The starting design was an antibody Fv, modelled against the 40S ribosomal protein S12 of flowering plants (Mesangiospermae). It sat across a target helix, with the heavy chain reaching an acidic loop and the light chain extending toward a strand.

The target sequence: MSGEEQPVAVETPAPAPALGEPMDIMTALQLVLRKSLAHGGLARGLHEGAKVIEKHAAQLCVLAEDCNQPDYVKLVKALCADHNVNLISVPSAKTLGEWAGLCKIDSEGKARKVVGCSCVVVKDYGEETEGLHIVQEYVKSH

The starting design: VH: QVQLVQSGAEVKKPGASVKVSCKASGYTFTRFFIHWVRQAPGQGLEWMGYINPKKGTTKYNEKFRGKATMTSDTSASTAYMELSSLRSDDTAVYYCAREDDTSFGLLYWGQGTTVTVSS VL: DIVMTQSPSTLSASVGDRVTITCKASQDIVDFLAWYQQKPGKAPKLLISDASTLQSGVPSRFSGSGSGTEFTLTISSLQPDDFATYFCQQVLEPPFTFGQGTKLEIK

Folding the sequences together gives this model.
């Protein structure tokens, strides 16, 4: 069947934090985004992200460093600066898409590929997890 | 240690209402949502909804909209679920539960409250 | 709503057996899946989160795998304590639906 591929590899599982170990920032960010997604608190995509920032509804903006739309990335960064929205960069749009729950499924229910996402904006964090506190401390110090 | 303690078993007649409580301890109550899960006798688990205690906002499974009302009292660290206009098919065990801090899934469960609706 | 379908509904097995329980989602849920064990009269116990992450205190004979729409729970060498009912749950979006359950019985 044309277009059928091996199942999309599950992202390398971030190790579950051991009890008592500090969670690293990328693991904390993943948790924050997944928790926010489950509560309807994410805007996904550069266009939707920009709209949320313009409406003063953004609590955090996450950008992928490998985005291939540099003019739009510049716009989003400028909007974050103008609206005092904290910004975190991650290396890969593929990784960010996985964290934001974006996958393509074929008609037989097999995962075919992760749909990348260059920008995710948090409108509502949902629960106030340890991951959220780590992200908040990170953005204060960076 | 996180603990969820629910109110005791209830026997009700059709048409009545019941309010189940879920008292939380061992963590800051307003930081995490409280989920409610139903299990009819001999049946599987059904997610009913959750409440965000900090904001008082709720999300319901549409199957239970109008049947269940979820509230909380932050000063008492207690979540409540009220079931109205009880029918015999509302007979079930009702659980409150909370997600883990670092993963997805309901890690902490109340002991369950059996509600029996019979004439 | 995302429908979660477990198979089999009932599974008979002997101590020492390797058993596999399957859970299928009606749409892609990435790895937003949890597995629970429930014994009669008790609240469910979380075994696996995020499709494959073993919860603290859960024996290593339990494992989870899969992503997207198809997931498996495996018990590598069945023990007497493992006879129970098992549920999967999608945790991607409300309503956070459960599978119908798989009752694991002693043969």
């Amino acid at each position: 069947m044309s277009g059928e591929e091996q199942p999309v590899a599950v992202e390398t599982p971030a190790p579950a934090p051991a009890l008592g170990e500090p969670m690293d920032i990328m693991t904390a960010l993943q948790l924050v985004l997944r928790k926010s997604l489950a509560h309807g608190g994410l805007a996904r995509g550069l266009h939707e992200g920009a709209k949320v920032i313009e409406k003063h509804a953004a609590q955090l903006c996450v950008l992928a460093e490998d985005c291939n739309q540099p003019d739009y990335v510049k716009l989003v960064k400028a909007l974050c600066a103008d609206h005092n929205v904290n910004l975190i960069s991650v290396p890969s749009a593929k990784t960010l898409g996985e964290w934001a729950g974006l996958c393509k499924i074929d008609s037989e229910g097999k995962a075919r590929k992760v749909v990348g996402c260059s920008c995710v904006v948090v409108k509502d964090y949902g629960e106030e997890t340890e991951g959220l506190h780590i992200v908040q401390e990170y953005v204060k110090s960076h | 240690q996180v603990q969820l303690v629910q109110s005791g078993a209830e026997v009700k007649k059709p048409g009545a209402s019941v309010k189940v409580s879920c008292k939380a301890s061992g963590y800051t109550f307003t930081r995490f949502f409280i989920h409610w899960v139903r299990q009819a006798p001999g049946q599987g688990l059904e997610w009913m909804g959750y409440i965000n205690p900090k904001k008082g906002t709720t999300k319901y499974n549409e199957k239970f909209r109008g049947k269940a009302t979820m509230t909380s009292d932050t000063s008492a660290s207690t979540a409540y679920m009220e079931l109205s206009s009880l029918r015999s098919d509302d007979t079930a065990v009702y659980y409150c539960a909370r997600e883990d801090d670092t993963s997805f899934g309901l890690l902490y469960w109340g002991q369950g409250t059996t509600v029996t609706v019979s004439s | 709503d995302i429908v979660m379908t477990q198979s089999p509904s009932t599974l008979s097995a002997s101590v020492g057996d390797r058993v596999t329980i399957t859970c299928k989602a009606s749409q892609d849920i990435v790895d937003f899946l949890a597995w629970y064990q429930q014994k009669p009269g008790k609240a469910p116990k979380l075994l696996i989160s995020d499709a494959s992450t073993l919860q603290s205190g859960v024996p290593s004979r339990f494992s989870g795998s899969g992503s997207g729409t198809e997931f498996t729970l495996t018990i590598s060498s069945l023990q007497p304590d493992d006879f129970a009912t098992y549920f999967c749950q999608q945790v991607l979006e409300p309503p956070f639906t459960f599978g119908q359950g798989t009752k694991l019985e002693i043969k």

Every structure and outcome here was computed, with each verdict resting on a predicted interface and none on an experiment. Binder residues carry H: or L: for the heavy or light chain, and target residues have no prefix. Numbering runs sequentially along each chain, without an antibody scheme.

On the helix, Lys35 formed a salt bridge with H:Glu99, while Arg34 paired with L:Asp31 and L:Asp50. Further along, Leu37, Ala38 and His39 lay against leucine and aromatic side chains. In the acidic loop, Asp124 and Glu128 met H:Lys55 and H:Lys54, and CDR-H1 ran alongside Gly126 to Thr129. Each variant was built on the baseline, the best design up to that point, and compared with it.

The first variant, H:Phe33Ile/L:Asp50Met, was predicted to bind far worse. In CDR-H1, isoleucine kept the phenylalanine's contacts with His39, Gly126 and Glu127, including a hydrogen bond from its backbone. In CDR-L2, methionine still touched Arg34 but could not form the aspartate's salt bridge. Losing that charge pair was a plausible cost, as was losing the broad aromatic ring, but the swaps came together and the blame could not be divided. Neither was kept.

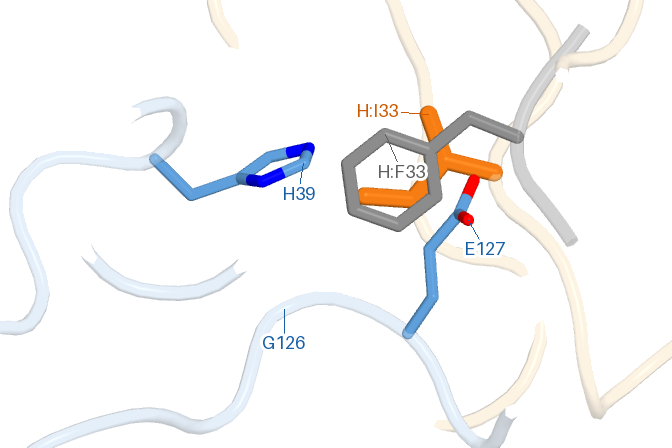
H:Phe33Ile beside target His39, Gly126 and Glu127, with the old side chain in gray, the new one in orange and target residues in blue. The close-ups each come from a single predicted structure, whose polar contacts are dashed; some don't hold up in repeat predictions, and the text doesn't count them.

With H:Glu99Asp, in CDR-H3, computed binding went down. The glutamate had paired with Lys35, despite lying near the like charge of Glu127. The aspartate paired with Lys104 instead, and the antibody adopted a different pose. Aspartate has the same charge but is one methylene shorter, which suggested that reach mattered here. The baseline stayed as it was.

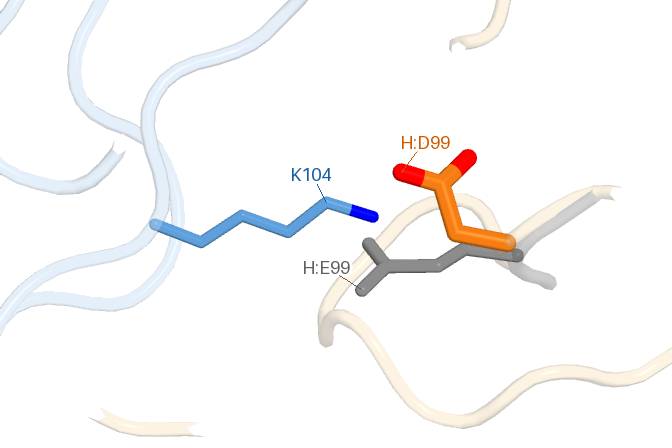
H:Glu99Asp with target Lys104, the old binder laid onto the new pose.

At the same position, H:Glu99Phe underperformed in silico by a wide margin. The variant could not be placed reliably on the target, so there were no new contacts to interpret. A bulky, uncharged ring was presumably a poor replacement for a carboxylate facing Lys35, and the glutamate was retained.

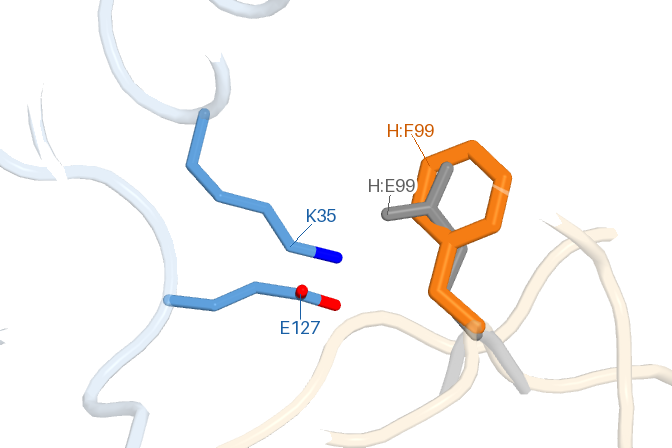
H:Glu99Phe laid onto the earlier design's pose, with target Lys35 and Glu127.

Predicted affinity rose with L:Pro94Gln, in CDR-L3. The proline had only grazed Ala38, whereas glutamine formed a hydrogen bond to that residue's backbone. An amide suits exposed backbone near the end of a helix, but replacing proline also relaxes a constraint on the binder's own loop, so the gain need not have come from the new bond. This variant became the baseline.

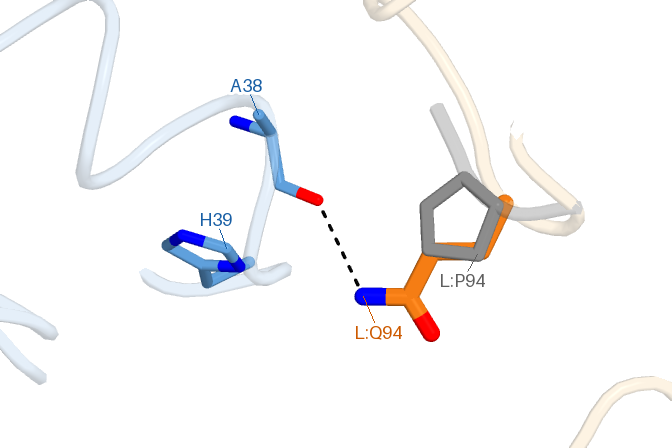
L:Pro94Gln with target Ala38 and His39.

H:Leu107Met/L:Phe96His outperformed that baseline in silico. In CDR-H3, position 107 made no consistent contact with the target as either leucine or methionine. In CDR-L3, phenylalanine had rested against Ala38, and histidine now hydrogen-bonded to its backbone, offering a ring with polar nitrogens where there had been only hydrocarbon.

Elsewhere, H:Phe32 left Thr129, H:Thr102 left Met23, and H:Tyr50 lost a hydrogen bond to His39. The histidine was the more visible explanation for the net gain, although an indirect effect of the methionine could not be excluded. Both swaps were carried forward.

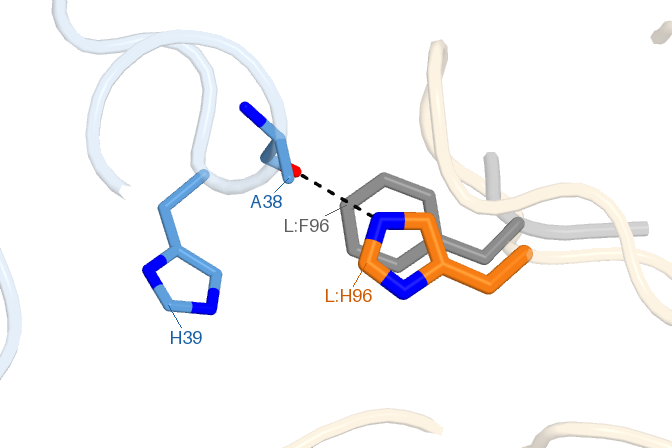
L:Phe96His with target Ala38 and His39.

For H:Phe32Tyr/L:Gln94Pro, predicted affinity fell. The tyrosine in CDR-H1 kept the contact with Glu127 and added Thr129. L:Gln94, which lay against His39 in this baseline, gave way to a proline that only brushed Ala38. L:His96 lost its hydrogen bond to the Ala38 backbone, and L:Val30 came away from Cys103.

The heavy chain actually gained contacts, with H:Tyr50 bonding to His39, H:Thr102 touching Leu31 and H:Phe104 touching Lys35. Since proline had already compared poorly with glutamine on its own, its return was the likelier cause, though the tyrosine's share remained unknown. Both swaps were dropped.

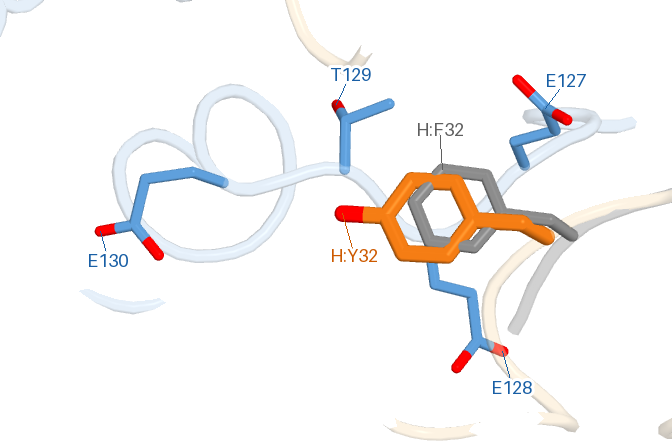
H:Phe32Tyr with target Glu127, Glu128, Thr129 and Glu130.

The CDR-H1 swap H:Arg31Leu was expected to reduce affinity sharply. Leucine still lay against Glu128 and kept the hydrogen bond between their backbones, but the arginine's additional bond to the Glu128 backbone disappeared. H:Asp101 also lost its hold on Thr129 and Glu130. A long, positive hydrogen-bond donor probably suited this acidic stretch much better than a hydrocarbon did, and the arginine stayed.

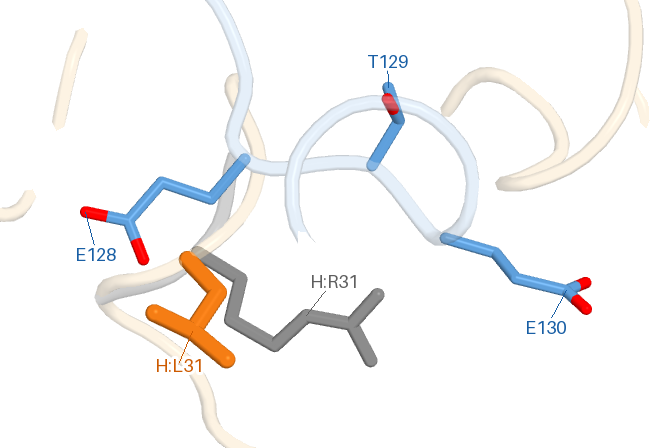
H:Arg31Leu with target Glu128, Thr129 and Glu130.

Computed binding went up with H:Phe104Leu, in CDR-H3. In the baseline the phenylalanine leaned only on Arg34, while leucine settled against Arg34, Lys35 and Ala38. H:Phe32 regained Thr129, and L:Asp28 lost contact with Cys103. The smaller, branched side chain seemed to fit the helix surface more closely, where alanine and the carbon stems of arginine and lysine offer nonpolar contact. This swap joined the three already in the baseline.

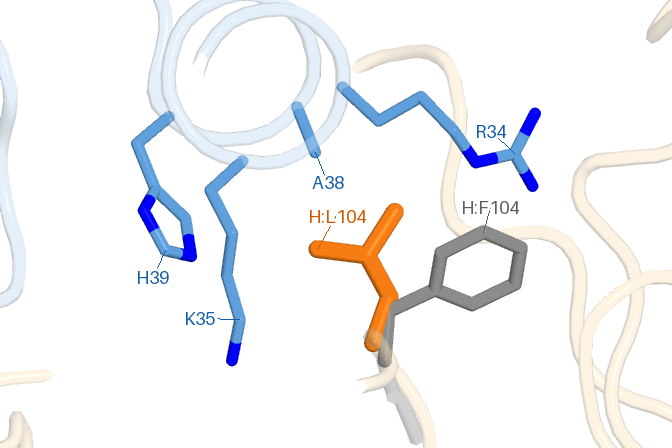
H:Phe104Leu with target Arg34, Lys35, Ala38 and His39.

L:Asp28Pro, in CDR-L1, left predicted affinity about the same. Proline preserved the contact with Ile105 but gave up the salt bridge to Arg112, while L:Thr69 gained a hydrogen bond to the backbone of Gly109. Either the salt bridge was worth little or the new bond made up for it. The swap was not adopted.

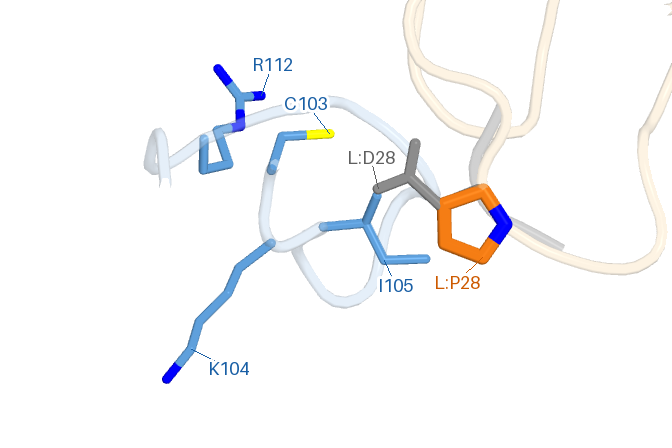
L:Asp28Pro with target Cys103, Lys104, Ile105 and Arg112.

The variant L:Asp31Trp/L:Leu92Trp was predicted to bind worse. In CDR-L1, tryptophan traded the salt bridge with Arg34 for contact with Arg34 and Pro13. In CDR-L3, the other tryptophan kept the leucine's contact with Leu37 and reached Gly101 as well. H:Glu99 no longer rested against Glu127. The large rings touched more of the target but may have been awkward to accommodate. The contacts did not show which was responsible, and neither was kept.

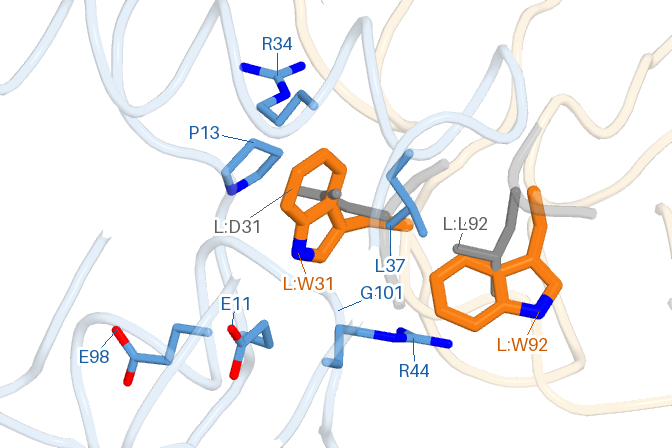
L:Leu92Trp and L:Asp31Trp among target residues including Pro13, Arg34, Leu37 and Gly101.

With L:Asp31Gly, computed binding was essentially unchanged. Glycine lost the salt bridge and was left with only a glancing contact with Arg34. That charge pair therefore looked dispensable, perhaps because Arg34 had another partner in L:Asp50. It also suggested that the tryptophan variant had suffered from added bulk more than from lost charge. The baseline kept its aspartate.

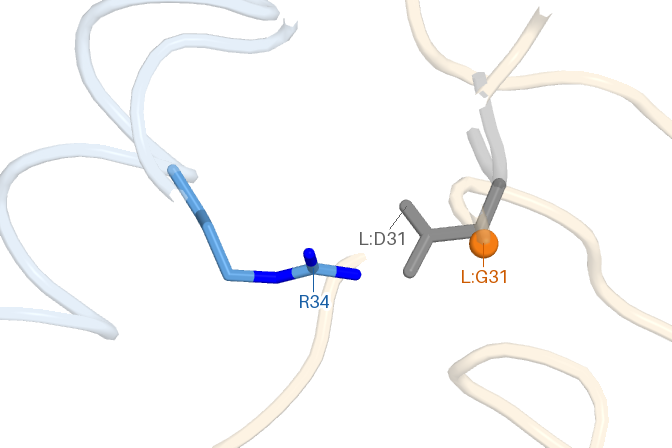
L:Asp31Gly with target Arg34.

L:Gln94Leu performed on a par with the baseline in silico. The hydrogen bond to the Ala38 backbone disappeared, leucine only skimmed Ala38, His39 and Gly40, and H:Glu99 again eased away from Glu127. Because a nonpolar side chain did about as well as glutamine, the earlier gain here may have come mainly from removing proline. Glutamine remained in place.

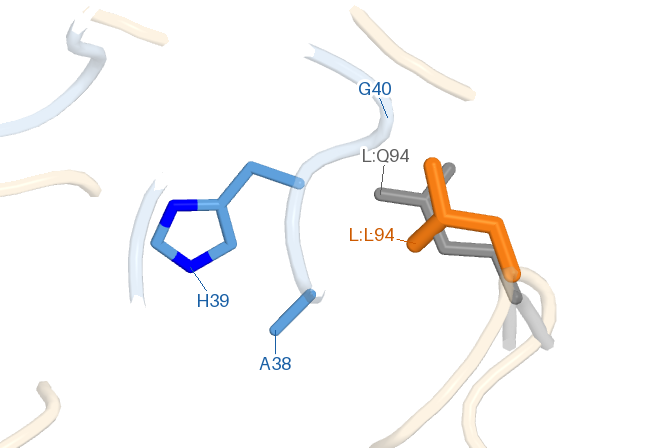
L:Gln94Leu with target Ala38, His39 and Gly40.

The paired CDR-H3 swaps H:Glu99Gln/H:Ser103Tyr were expected to reduce affinity. Glutamine made a neutral hydrogen bond to Lys35 in place of the salt bridge, and lost the glutamate's bond to His39 and its contact with Glu127. Position 103 bonded to Lys35 through its backbone, as either serine or tyrosine. H:Asp101 let go of Thr129 and Glu130.

Removing the like charge near Glu127 was evidently not enough to compensate. A weaker grip on Lys35 would fit the other results at position 99, although the tyrosine might have contributed. The variant was set aside.

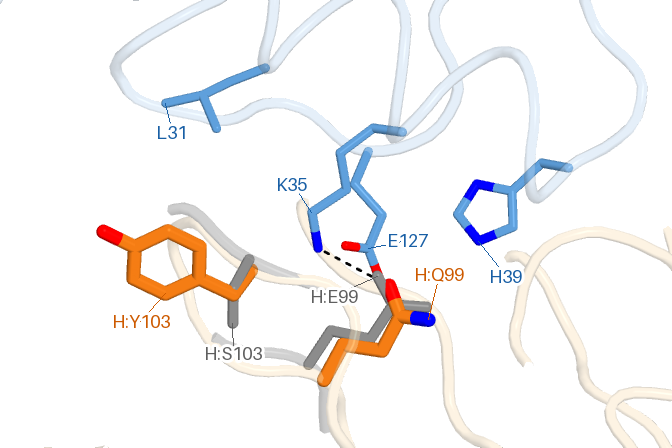
H:Glu99Gln and H:Ser103Tyr with target Leu31, Lys35, His39 and Glu127.

Predicted affinity held steady with H:Asp100Ser. This CDR-H3 residue bonded to Lys35 through its backbone, which serine could do just as aspartate had. H:Asp101 again lost its contact with Thr129 and its bond to the Glu130 backbone, this time at no evident cost. That loss alone was thus unlikely to explain the declines with H:Arg31Leu or H:Glu99Gln/H:Ser103Tyr. The baseline was unchanged.

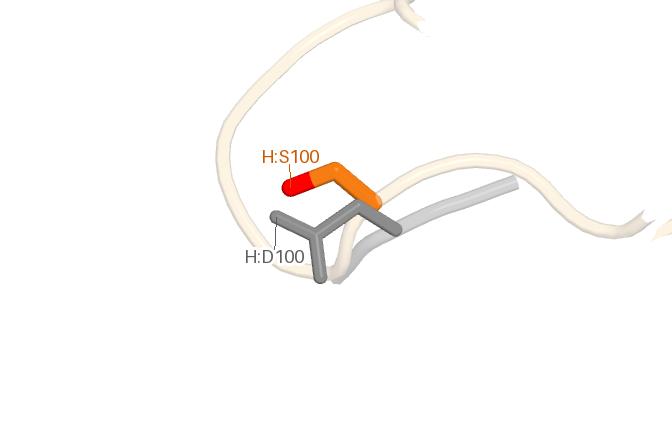
H:Asp100Ser, with no target residue close enough to be drawn.

L:Phe32Tyr, in CDR-L1, was predicted to bind about as well as the baseline. The ring stayed against Arg34 and Leu37, and the added hydroxyl formed a hydrogen bond to the backbone of Trp99. A hydroxyl must give up bonds to water when it enters an interface, which may be why the new bond brought no clear benefit. The swap was not carried forward.

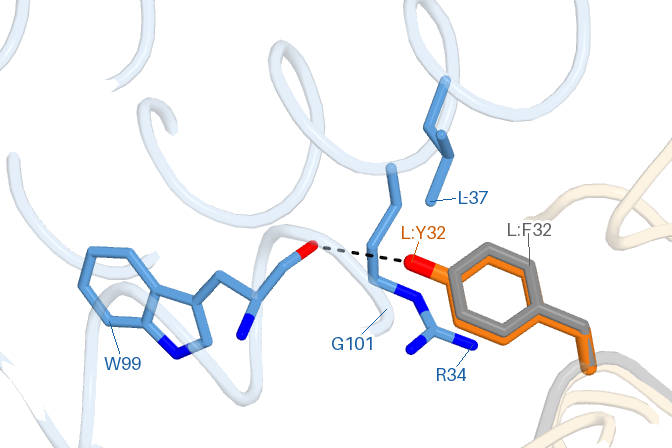
L:Phe32Tyr with target Arg34, Leu37, Trp99 and Gly101.

The best design in the series was therefore H:Phe104Leu/H:Leu107Met/L:Pro94Gln/L:Phe96His. It was predicted to bind far better than the starting design, and its interface was modelled with confidence.

Its sequence: VH: QVQLVQSGAEVKKPGASVKVSCKASGYTFTRFFIHWVRQAPGQGLEWMGYINPKKGTTKYNEKFRGKATMTSDTSASTAYMELSSLRSDDTAVYYCAREDDTSLGLMYWGQGTTVTVSS VL: DIVMTQSPSTLSASVGDRVTITCKASQDIVDFLAWYQQKPGKAPKLLISDASTLQSGVPSRFSGSGSGTEFTLTISSLQPDDFATYFCQQVLEQPHTFGQGTKLEIK

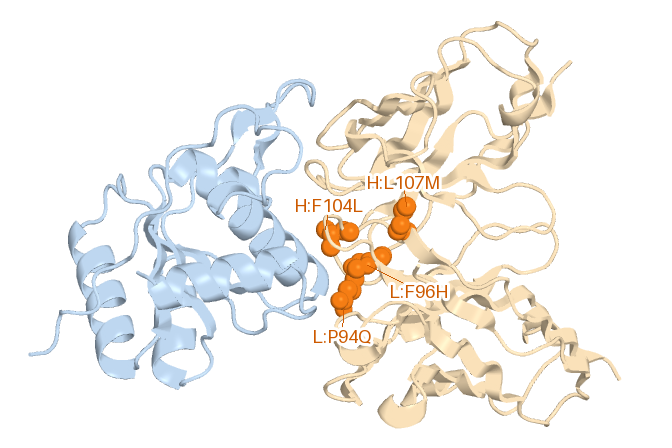
The whole final complex, with the target in pale blue, the binder in pale orange and the side chains that differ from the start as orange spheres.

Taken together, the predictions favored a binder that matched the charges of both the basic helix and the acidic loop. The clearest preferences were for H:Glu99, with the charge and length to reach Lys35, and H:Arg31, a positive hydrogen-bond donor beside Glu128. They also favored keeping aromatic H:Phe33 against His39 and the loop, and acidic L:Asp50 opposite Arg34, though those two were only changed together. Around Ala38, they preferred a compact leucine at H:104, glutamine or leucine over proline at L:94, and a polar histidine at L:96 in company with H:Met107.

There was more latitude at L:28, L:31, L:32 and H:100, where individual swaps left computed binding about level. What the predictions disfavored was shortening or neutralizing H:Glu99, putting a hydrophobic residue in place of H:Arg31, and loading L:31 and L:92 with tryptophans together. For this target, they rewarded well-placed charge and a close fit along the helix more than added bulk or extra contacts.